The target was a helix-turn-helix domain-containing protein from Phyllobacteriaceae: MTATDPLLKAREVADMLRISIPSLYRRIDDGTIPPPIKLGHLSRWSRADVMAALASAKGREAAHGRSR

The starting binder was an antibody Fv, numbered sequentially along each chain: VH: EVKLVESGGGLVQPGGSLKLSCATSGFTVSDYNMYWVRQNSEKRLEWVAFIRGKNGKIFYADIVKGRFTISRDNAKNTLYLQMSRLKSEDTAMYYCTRYDLKYDPSSNSDYIDNDWGQGTLVTVSA VL: DIQMTQTTSSLSASLGDRVTISCRASQDVDEILNWYQQKPDGTVKLLIFYAEYLNSGVPSRFSGSGSGTDYSLTISNLEQEDIATYFCQQMEDKPYTFGGGTKLEIL

Here is the predicted structure of the unmutated complex.
């Protein structure tokens, strides 16, 4: 690993997922997206953790579709 | 119809205690994040305490920590604030409120369930 | 604690005017910023949540904007019922602090 994985703000996470900030916080509340890392008062997300959550969501959807 | 009705305010001497109640109807108190917010005579609003609906986790503002206790009685659908070692700076109108992010699938929109009671006045005076 | 500042404590305008009320946070609040209206009788209503989202039942002449530390509430086509005090509140981190309020009067 040659570079630090930059931490993301809520707006950047929402943009990456193509959802609104209210939708992001609903997904945090229901466990789909991990809660932020707190740096003092600041809320930040690891890009890798967000991408892992996205991959998990796609896997769950694919499993639902395959039951047919 | 959602209603929140605060009671239990009054005049108390410094060092005294009061227990505030917030009787709620039209929703289940344990399903919602519930808050106490106060407003002083200069009209400044100050967040006091919070109890999370889903797991009952409690948070306090530092200025009241150790002196105030938030609780709820789910059978009575009622939120409480037990106040101890009251100081003159605790003089305020105390509001009970809810604030929860919701989603309406019929309009595909987000909204907040937010309701405030009318308040109950606490006066701390020698 | 995150401090919220509304530098204008009182503001006068005419019916039909467009007014803008400002709110500054002492640090980035990531757009988790609410606007409340408190009528003279003391009743409180949430207008805007998360900086820009109009809450259910709120007239569309209200709008919010901002990011980082700087936020604003705009009221277009001012009506008599808009006489109130307006408060911002951050909910990025506890304690969920409020601005000092901006009292709107209509001439």
């Amino acid at each position: 690993m040659t570079a630090t994985d930059p931490l993301l703000k809520a707006r950047e996470v929402a943009d990456m997922l193509r959802i609104s900030i209210p939708s992001l916080y609903r997904r945090i509340d229901d466990g789909t997206i991990p809660p932020p890392i707190k740096l003092g008062h600041l809320s930040r997300w690891s890009r890798a953790d967000v991408m892992a959550a996205l991959a998990s969501a796609k896997g769950r959807e694919a499993a639902h579709g395959r039951s047919r | 119809e959602v209603k929140l009705v605060e009671s239990g305010g009054g005049l108390v001497q410094p060092g005294g205690s009061l227990k505030l109640s917030c009787a709620t109807s039209g929703f289940t108190v344990s399903d919602y994040n519930m808050y106490w917010v106060r407003q002083n005579s200069e009209k400044r609003l100050e967040w006091v305490a919070f109890i999370r609906g889903k797991n009952g986790k409690i948070f306090y503002a530092d200025i009241v920590k150790g002196r105030f206790t938030i609780s709820r009685d789910n059978a009575k659908n009622t939120l409480y604030l037990q106040m101890s070692r009251l100081k003159s700076e605790d003089t305020a109108m105390y509001y009970c409120t809810r604030y929860d992010l919701k989603y309406d699938p019929s309009s595909n929109s987000d909204y907040i369930d937010n309701d405030w009671g009318q308040g109950t006045l606490v006066t701390v005076s020698a | 604690d995150i401090q919220m500042t509304q530098t204008t404590s009182s503001l006068s305008a005419s019916l039909g005017d467009r007014v803008t009320i400002s709110c500054r946070a002492s640090q980035d609040v990531d757009e988790i910023l609410n606007w409340y209206q408190q009528k003279p009788d003391g009743t409180v209503k949430l207008l805007i949540f998360y900086a820009e989202y109009l809450n259910s039942g709120v007239p569309s002449r209200f709008s919010g904007s901002g990011s980082g530390t700087d936020y604003s509430l705009t009221i277009s086509n001012l009506e008599q019922e808009d006489i109130a005090t307006y408060f911002c509140q951050q909910m990025e981190d506890k304690p969920y602090t409020f601005g000092g309020g901006t009292k709107l009067e209509i001439l």

The site combined a helical patch (target I21, P22, Y25 and R26) with basic side chains (K9, R11, K38 and R44), loop residue H41, strand residue S43 and the acidic D29. All structures and effects on binding described here were computed, and none was measured.

## Trial 1: K102V/D93N

Heavy-chain K102V/light-chain D93N was predicted to weaken binding. No reliable pose emerged. K102, in CDR-H3, had only grazed target R26, whereas D93, in CDR-L3, had formed a salt bridge with target K38 and a hydrogen bond with H41. Neutralising D93 seemed the likelier cost.

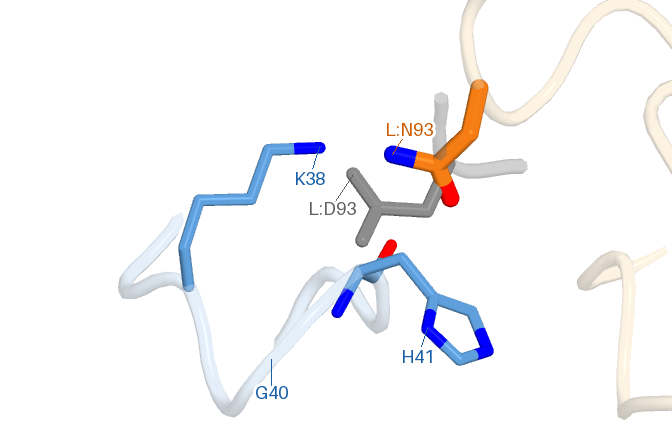
Light-chain D93N near target K38 and H41, with the old side chain gray, the new one orange and target residues blue. Only one of the repeated predictions is pictured each time, with dashes for its possible hydrogen bonds; the text goes by what most predictions agree on, which may be fewer bonds.

## Trial 2: D110N/D93S

The modelled interface deteriorated with heavy-chain D110N/light-chain D93S. In CDR-H3, N110 still lay against target P22, but exchanged the salt bridge with R26 for hydrogen bonds to S23 and R26. S93 held target H41 but lost the K38 bridge. Neutral polar groups apparently substituted poorly for charge pairs.

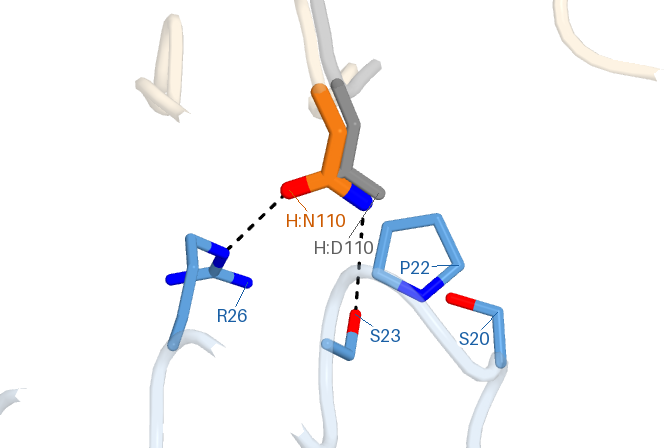
Heavy-chain D110N near target P22, S23 and R26.

## Trial 3: D110R/E52D

Heavy-chain D110R/light-chain E52D was expected to reduce affinity sharply. The complex could not be placed with confidence. Arginine would bring a positive charge beside target R26, plausibly repelling it, while the CDR-L2 swap shortened an acid that had paired with target R11.

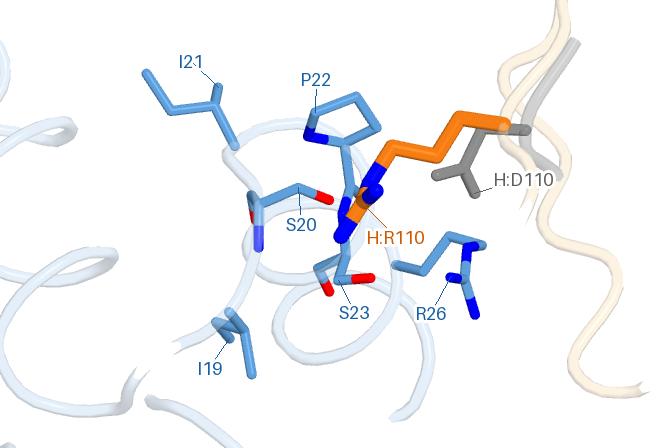
Heavy-chain D110R near target P22 and R26, with the variant laid onto the parent's pose.

## Trial 4: K54N/L101P

Predicted binding weakened greatly with heavy-chain K54N/L101P, and the pose was uncertain. Asparagine could not reproduce the salt bridge from K54, in CDR-H2, to target D29. L101 had rested on target P22, Y25 and R26, and proline may have distorted CDR-H3 there.

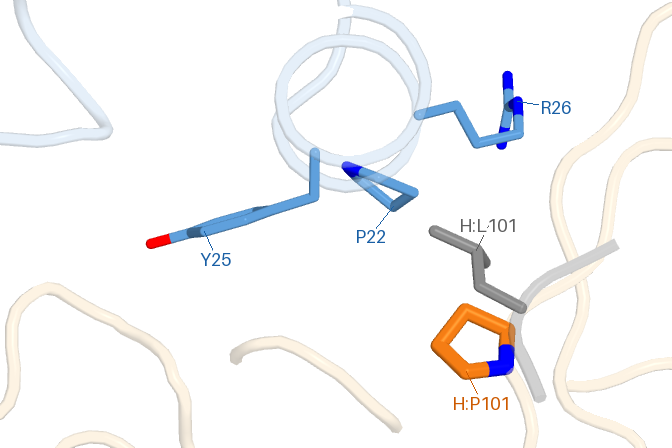
Heavy-chain L101P near target P22, Y25 and R26.

## Trial 5: P105Y/D110Y

Heavy-chain P105Y/D110Y caused a large deterioration in the modelled interface, leaving no dependable pose. P105 had made no stable target contact, though it may have shaped CDR-H3. Tyrosine at 110 removed the charge that had complemented target R26.

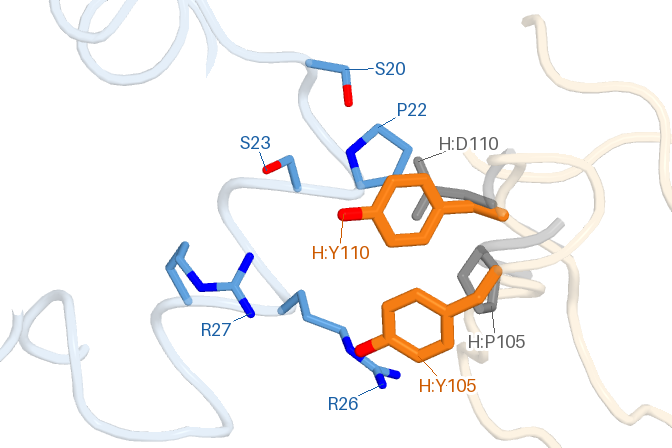
Heavy-chain P105Y/D110Y near target P22, S23 and R26.

## Trial 6: Y32F/D28E

Heavy-chain Y32F/light-chain D28E was predicted to strengthen binding, and the variant became the parent sequence. In CDR-L1, E28 kept the salt bridge to target K9 and added one to R44, although light-chain D30 stopped packing against K9. The extra pairing may have helped, but the swaps were not tested separately. Position 32, in CDR-H1, made no lasting target contact in either form.

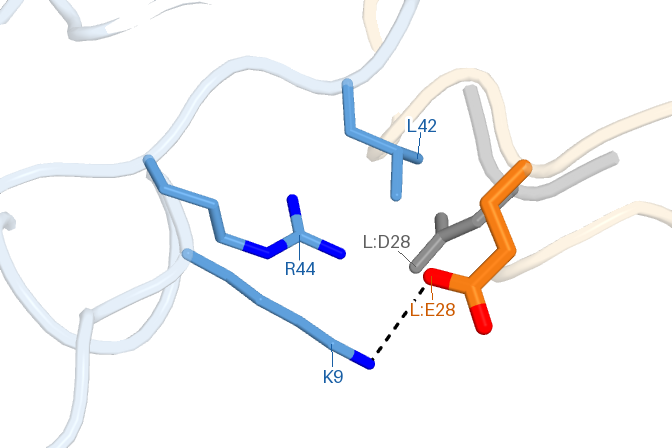
Light-chain D28E near target K9 and R44.

## Trial 7: Y103F/E52D

Expected affinity fell with heavy-chain Y103F/light-chain E52D. In CDR-H3, F103 lay against target R26 as the tyrosine had. D52, however, no longer engaged target R11, and heavy-chain L101 lost contact with target Y25. The shorter acid may have held R11 less reliably.

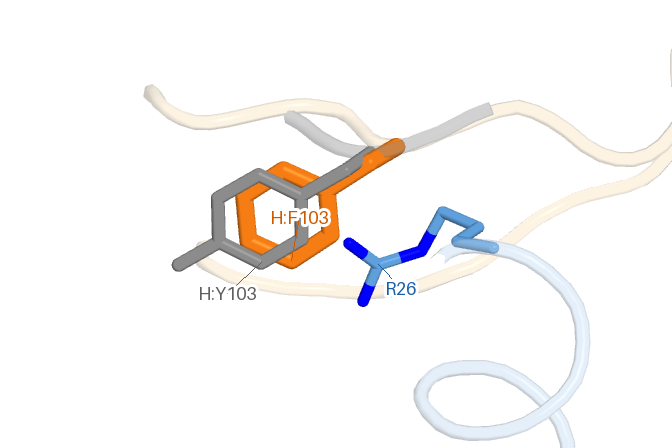
Heavy-chain Y103F beside target R26.

## Trial 8: D110Y/Y50F

Heavy-chain D110Y/light-chain Y50F was predicted to weaken binding substantially. F50, in CDR-L2, preserved the packing against target I21, P22 and Y25. Y110 spread over target P22, S23 and R26 and hydrogen-bonded to S23, yet this broader contact seemingly could not replace the R26 salt bridge.

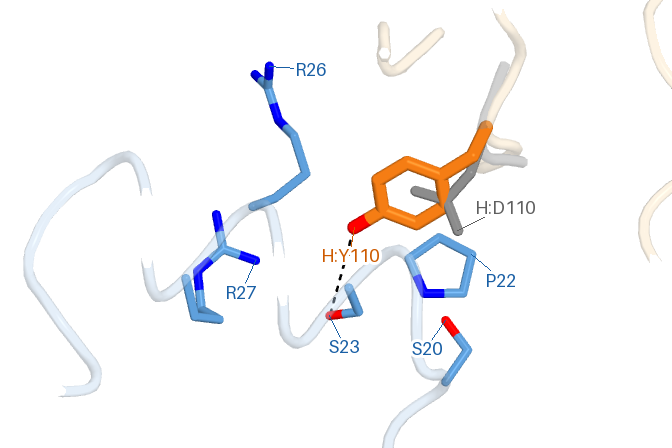
Heavy-chain D110Y near target P22, S23 and R26.

## Trial 9: Q27S/E92D

With light-chain Q27S/E92D the modelled interface improved, and both swaps entered the parent sequence. S27, in CDR-L1, still touched target H41. D92, in CDR-L3, retained its backbone hydrogen bond to target K38 and its bond to S43, but lost the one to the S43 backbone. These contacts did not explain the gain.

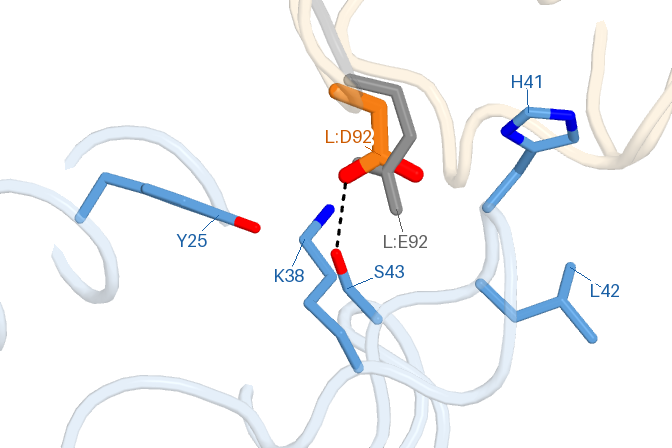
Light-chain E92D near target K38 and S43.

## Trial 10: D92T/D93L

A large drop in affinity was predicted for light-chain D92T/D93L. T92 abandoned target K38 and S43 for H41, while L93 merely packed against H41, without its predecessor's hydrogen bond or K38 salt bridge. Light-chain E28 and D30 found new contacts, but salt bridges to target R11 and D29 disappeared elsewhere. The CDR-L3 acids may therefore have helped position the whole Fv.

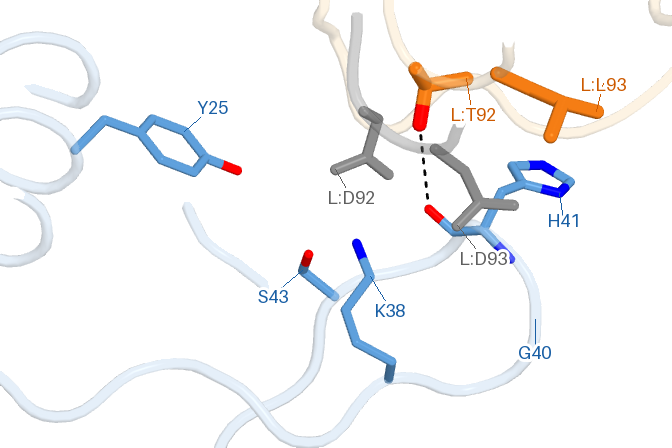
Light-chain D92T/D93L near target K38, H41 and S43.

## Trial 11: Y103D/E31W

Heavy-chain Y103D/light-chain E31W was expected to reduce affinity markedly, and gave no trustworthy pose. Aspartate removed the ring that had covered target R26. E31, in CDR-L1, had both paired with target R11 and packed against I21, a dual role that bulky, neutral tryptophan was unlikely to fill.

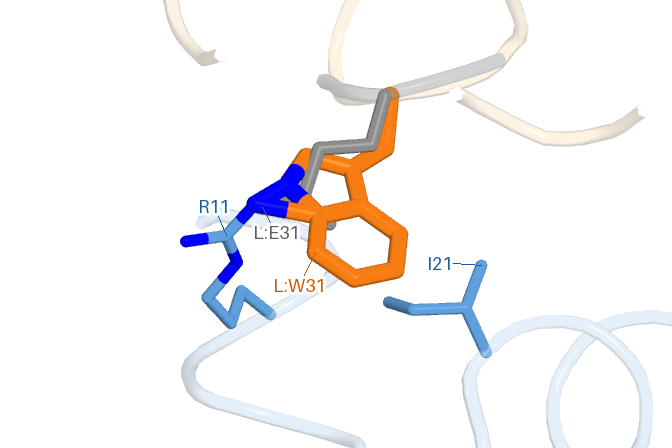
Light-chain E31W near target R11 and I21.

## Trial 12: F49R/Y50N

The modelled interface deteriorated severely with light-chain F49R/Y50N, and no pose was convincing. Framework residue F49 had contacted target P22, and Y50 had covered I21, P22 and Y25. Charged and polar replacements probably suited this hydrophobic patch poorly.

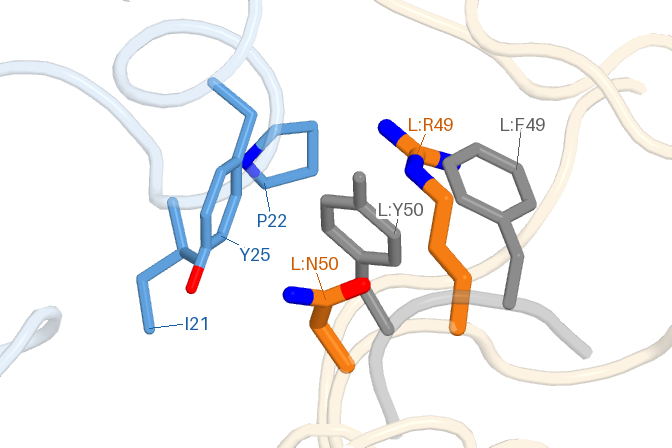
Light-chain F49R/Y50N near target I21, P22 and Y25.

## Trial 13: L101Q/E28D

Heavy-chain L101Q/light-chain E28D was predicted to weaken binding. D28 still bridged target K9 and R44, so glutamate's length was not required for that pairing. Q101 traded its packing for a hydrogen bond to the target P22 backbone, while light-chain E31 and F49 lost contact with I21 and P22, respectively. Poorer nonpolar packing was the likelier cause.

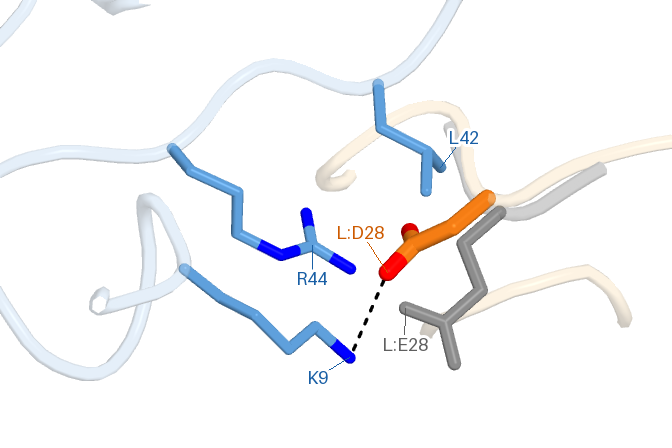
Light-chain E28D near target K9 and R44.

## Trial 14: K102E/E52D

Heavy-chain K102E/light-chain E52D lowered the expected affinity. The pose shifted, and this time D52 kept the salt bridge to target R11, while E102 made no persistent contact. Light-chain E31 gained a bridge to target K9, but heavy-chain K54 lost its bridge to D29 and L101 its packing on R26. The rearrangement obscured each swap's contribution.

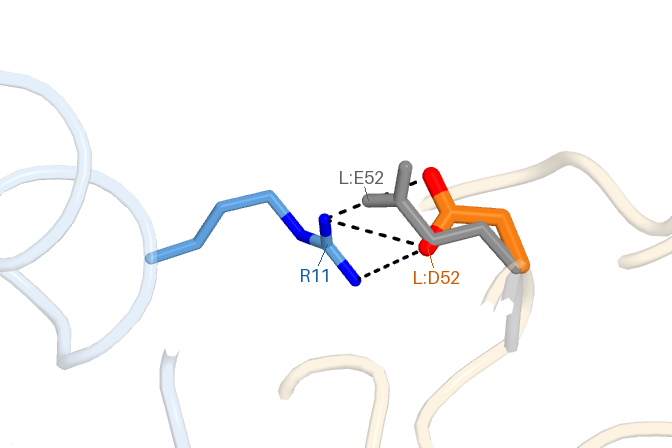
Light-chain E52D near target R11, with the old binder laid onto the new pose.

## Trial 15: S27K/E31D

Much weaker binding was predicted for light-chain S27K/E31D. K27 still contacted target H41, but D31 only brushed R11 and I21, suggesting that charge without reach was insufficient. Despite new contacts from light-chain E28 and Y53, light-chain I32 left target Y25 and D92 lost its hydrogen bonds to K38 and S43.

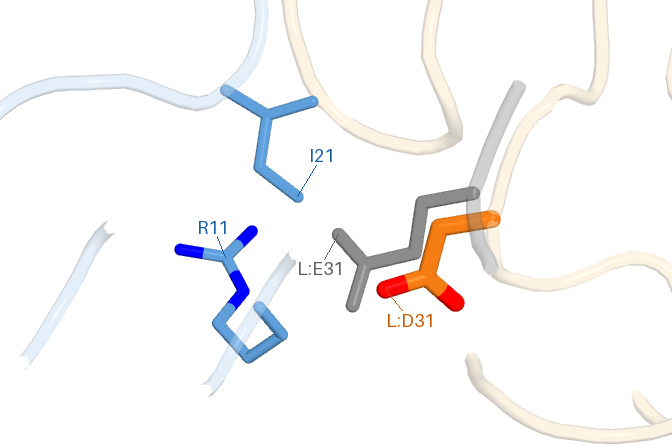
Light-chain E31D near target R11 and I21.

## Trial 16: L101T/D30G

The modelled interface deteriorated with heavy-chain L101T/light-chain D30G. The smaller T101 packed against target R26 but no longer P22 or Y25, and glycine in CDR-L1 forfeited the salt bridge to target R44. New hydrogen bonds from heavy-chain D110 to target S20 and S23 apparently did not compensate.

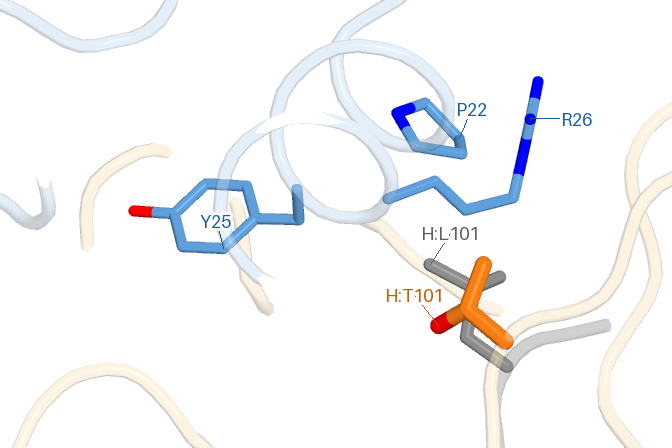
Heavy-chain L101T near target P22, Y25 and R26.

## Trial 17: I112V/Y50V

Heavy-chain I112V/light-chain Y50V was expected to enhance affinity, and both swaps were carried into the parent sequence. V50 gave up target Y25 but kept nonpolar contact with I21 and P22. Position 112, in CDR-H3, had no stable target contact before or after. Heavy-chain R52 gained a salt bridge and a hydrogen bond with target D29, and D110 a hydrogen bond to S20. The smaller side chains may have let the Fv settle differently.

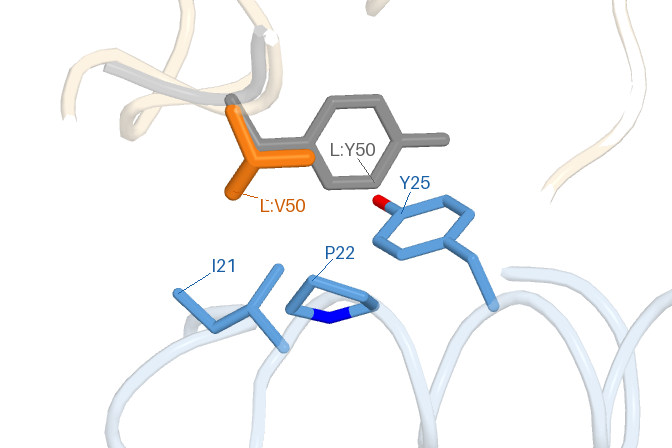
Light-chain Y50V near target I21, P22 and Y25.

## Trial 18: K54D/E31I

Heavy-chain K54D/light-chain E31I was predicted to weaken binding greatly. K54 had by then been hydrogen-bonded to the backbone of target D30, whereas D54 placed a probably repulsive charge near target D29. I31 preserved packing against target I21 but lost the R11 salt bridge. Light-chain D30 also exchanged its bridge to target R44 for contacts with A10.

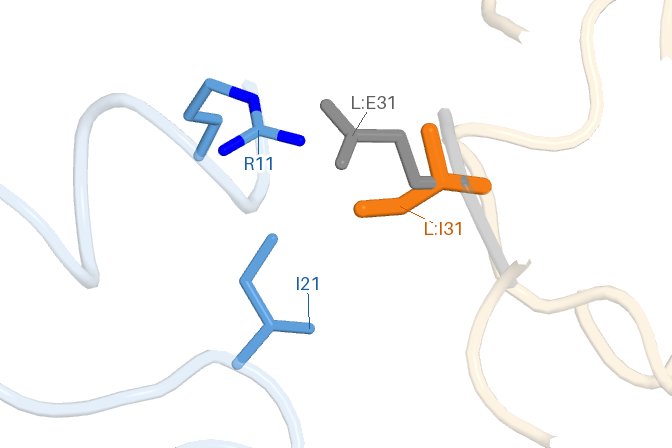
Light-chain E31I near target R11 and I21.

## The resulting design

The best design, from trial 17, combined heavy-chain Y32F/I112V with light-chain Q27S/D28E/Y50V/E92D. It was predicted to bind far more strongly than the starting Fv, with moderate confidence in the modelled interface.

Its sequence was: VH: EVKLVESGGGLVQPGGSLKLSCATSGFTVSDFNMYWVRQNSEKRLEWVAFIRGKNGKIFYADIVKGRFTISRDNAKNTLYLQMSRLKSEDTAMYYCTRYDLKYDPSSNSDYVDNDWGQGTLVTVSA VL: DIQMTQTTSSLSASLGDRVTISCRASSEVDEILNWYQQKPDGTVKLLIFVAEYLNSGVPSRFSGSGSGTDYSLTISNLEQEDIATYFCQQMDDKPYTFGGGTKLEIL

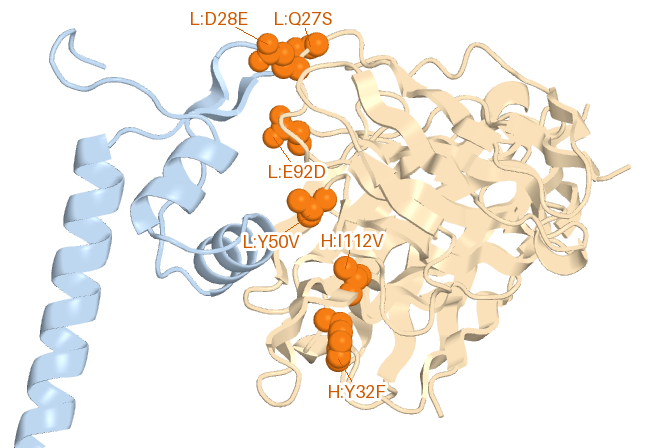
The final complex, with the target pale blue, the binder pale orange and side chains differing from the start as orange spheres.

## What the target favored

Because swaps were always paired, preferences at single positions remained inferences. The predictions favored acids facing the target's basic residues: heavy-chain D110 at R26, and light-chain E28 at K9 and R44, D30 at R44, E31 and E52 at R11, and D93 at K38. Glutamate appeared preferable at light-chain 31 and 52, while aspartate at 92 served to hydrogen-bond target S43. Near target D29 the preference reversed, toward basic heavy-chain R52 and K54.

The helical patch favored nonpolar packing from heavy-chain L101 and Y103 and light-chain I32, F49, V50 and Y53, with no need for a ring at position 50. The predictions argued against neutralising or reversing the paired charges, shortening the acids at R11, and introducing polar side chains over I21 and P22, even where new hydrogen bonds formed.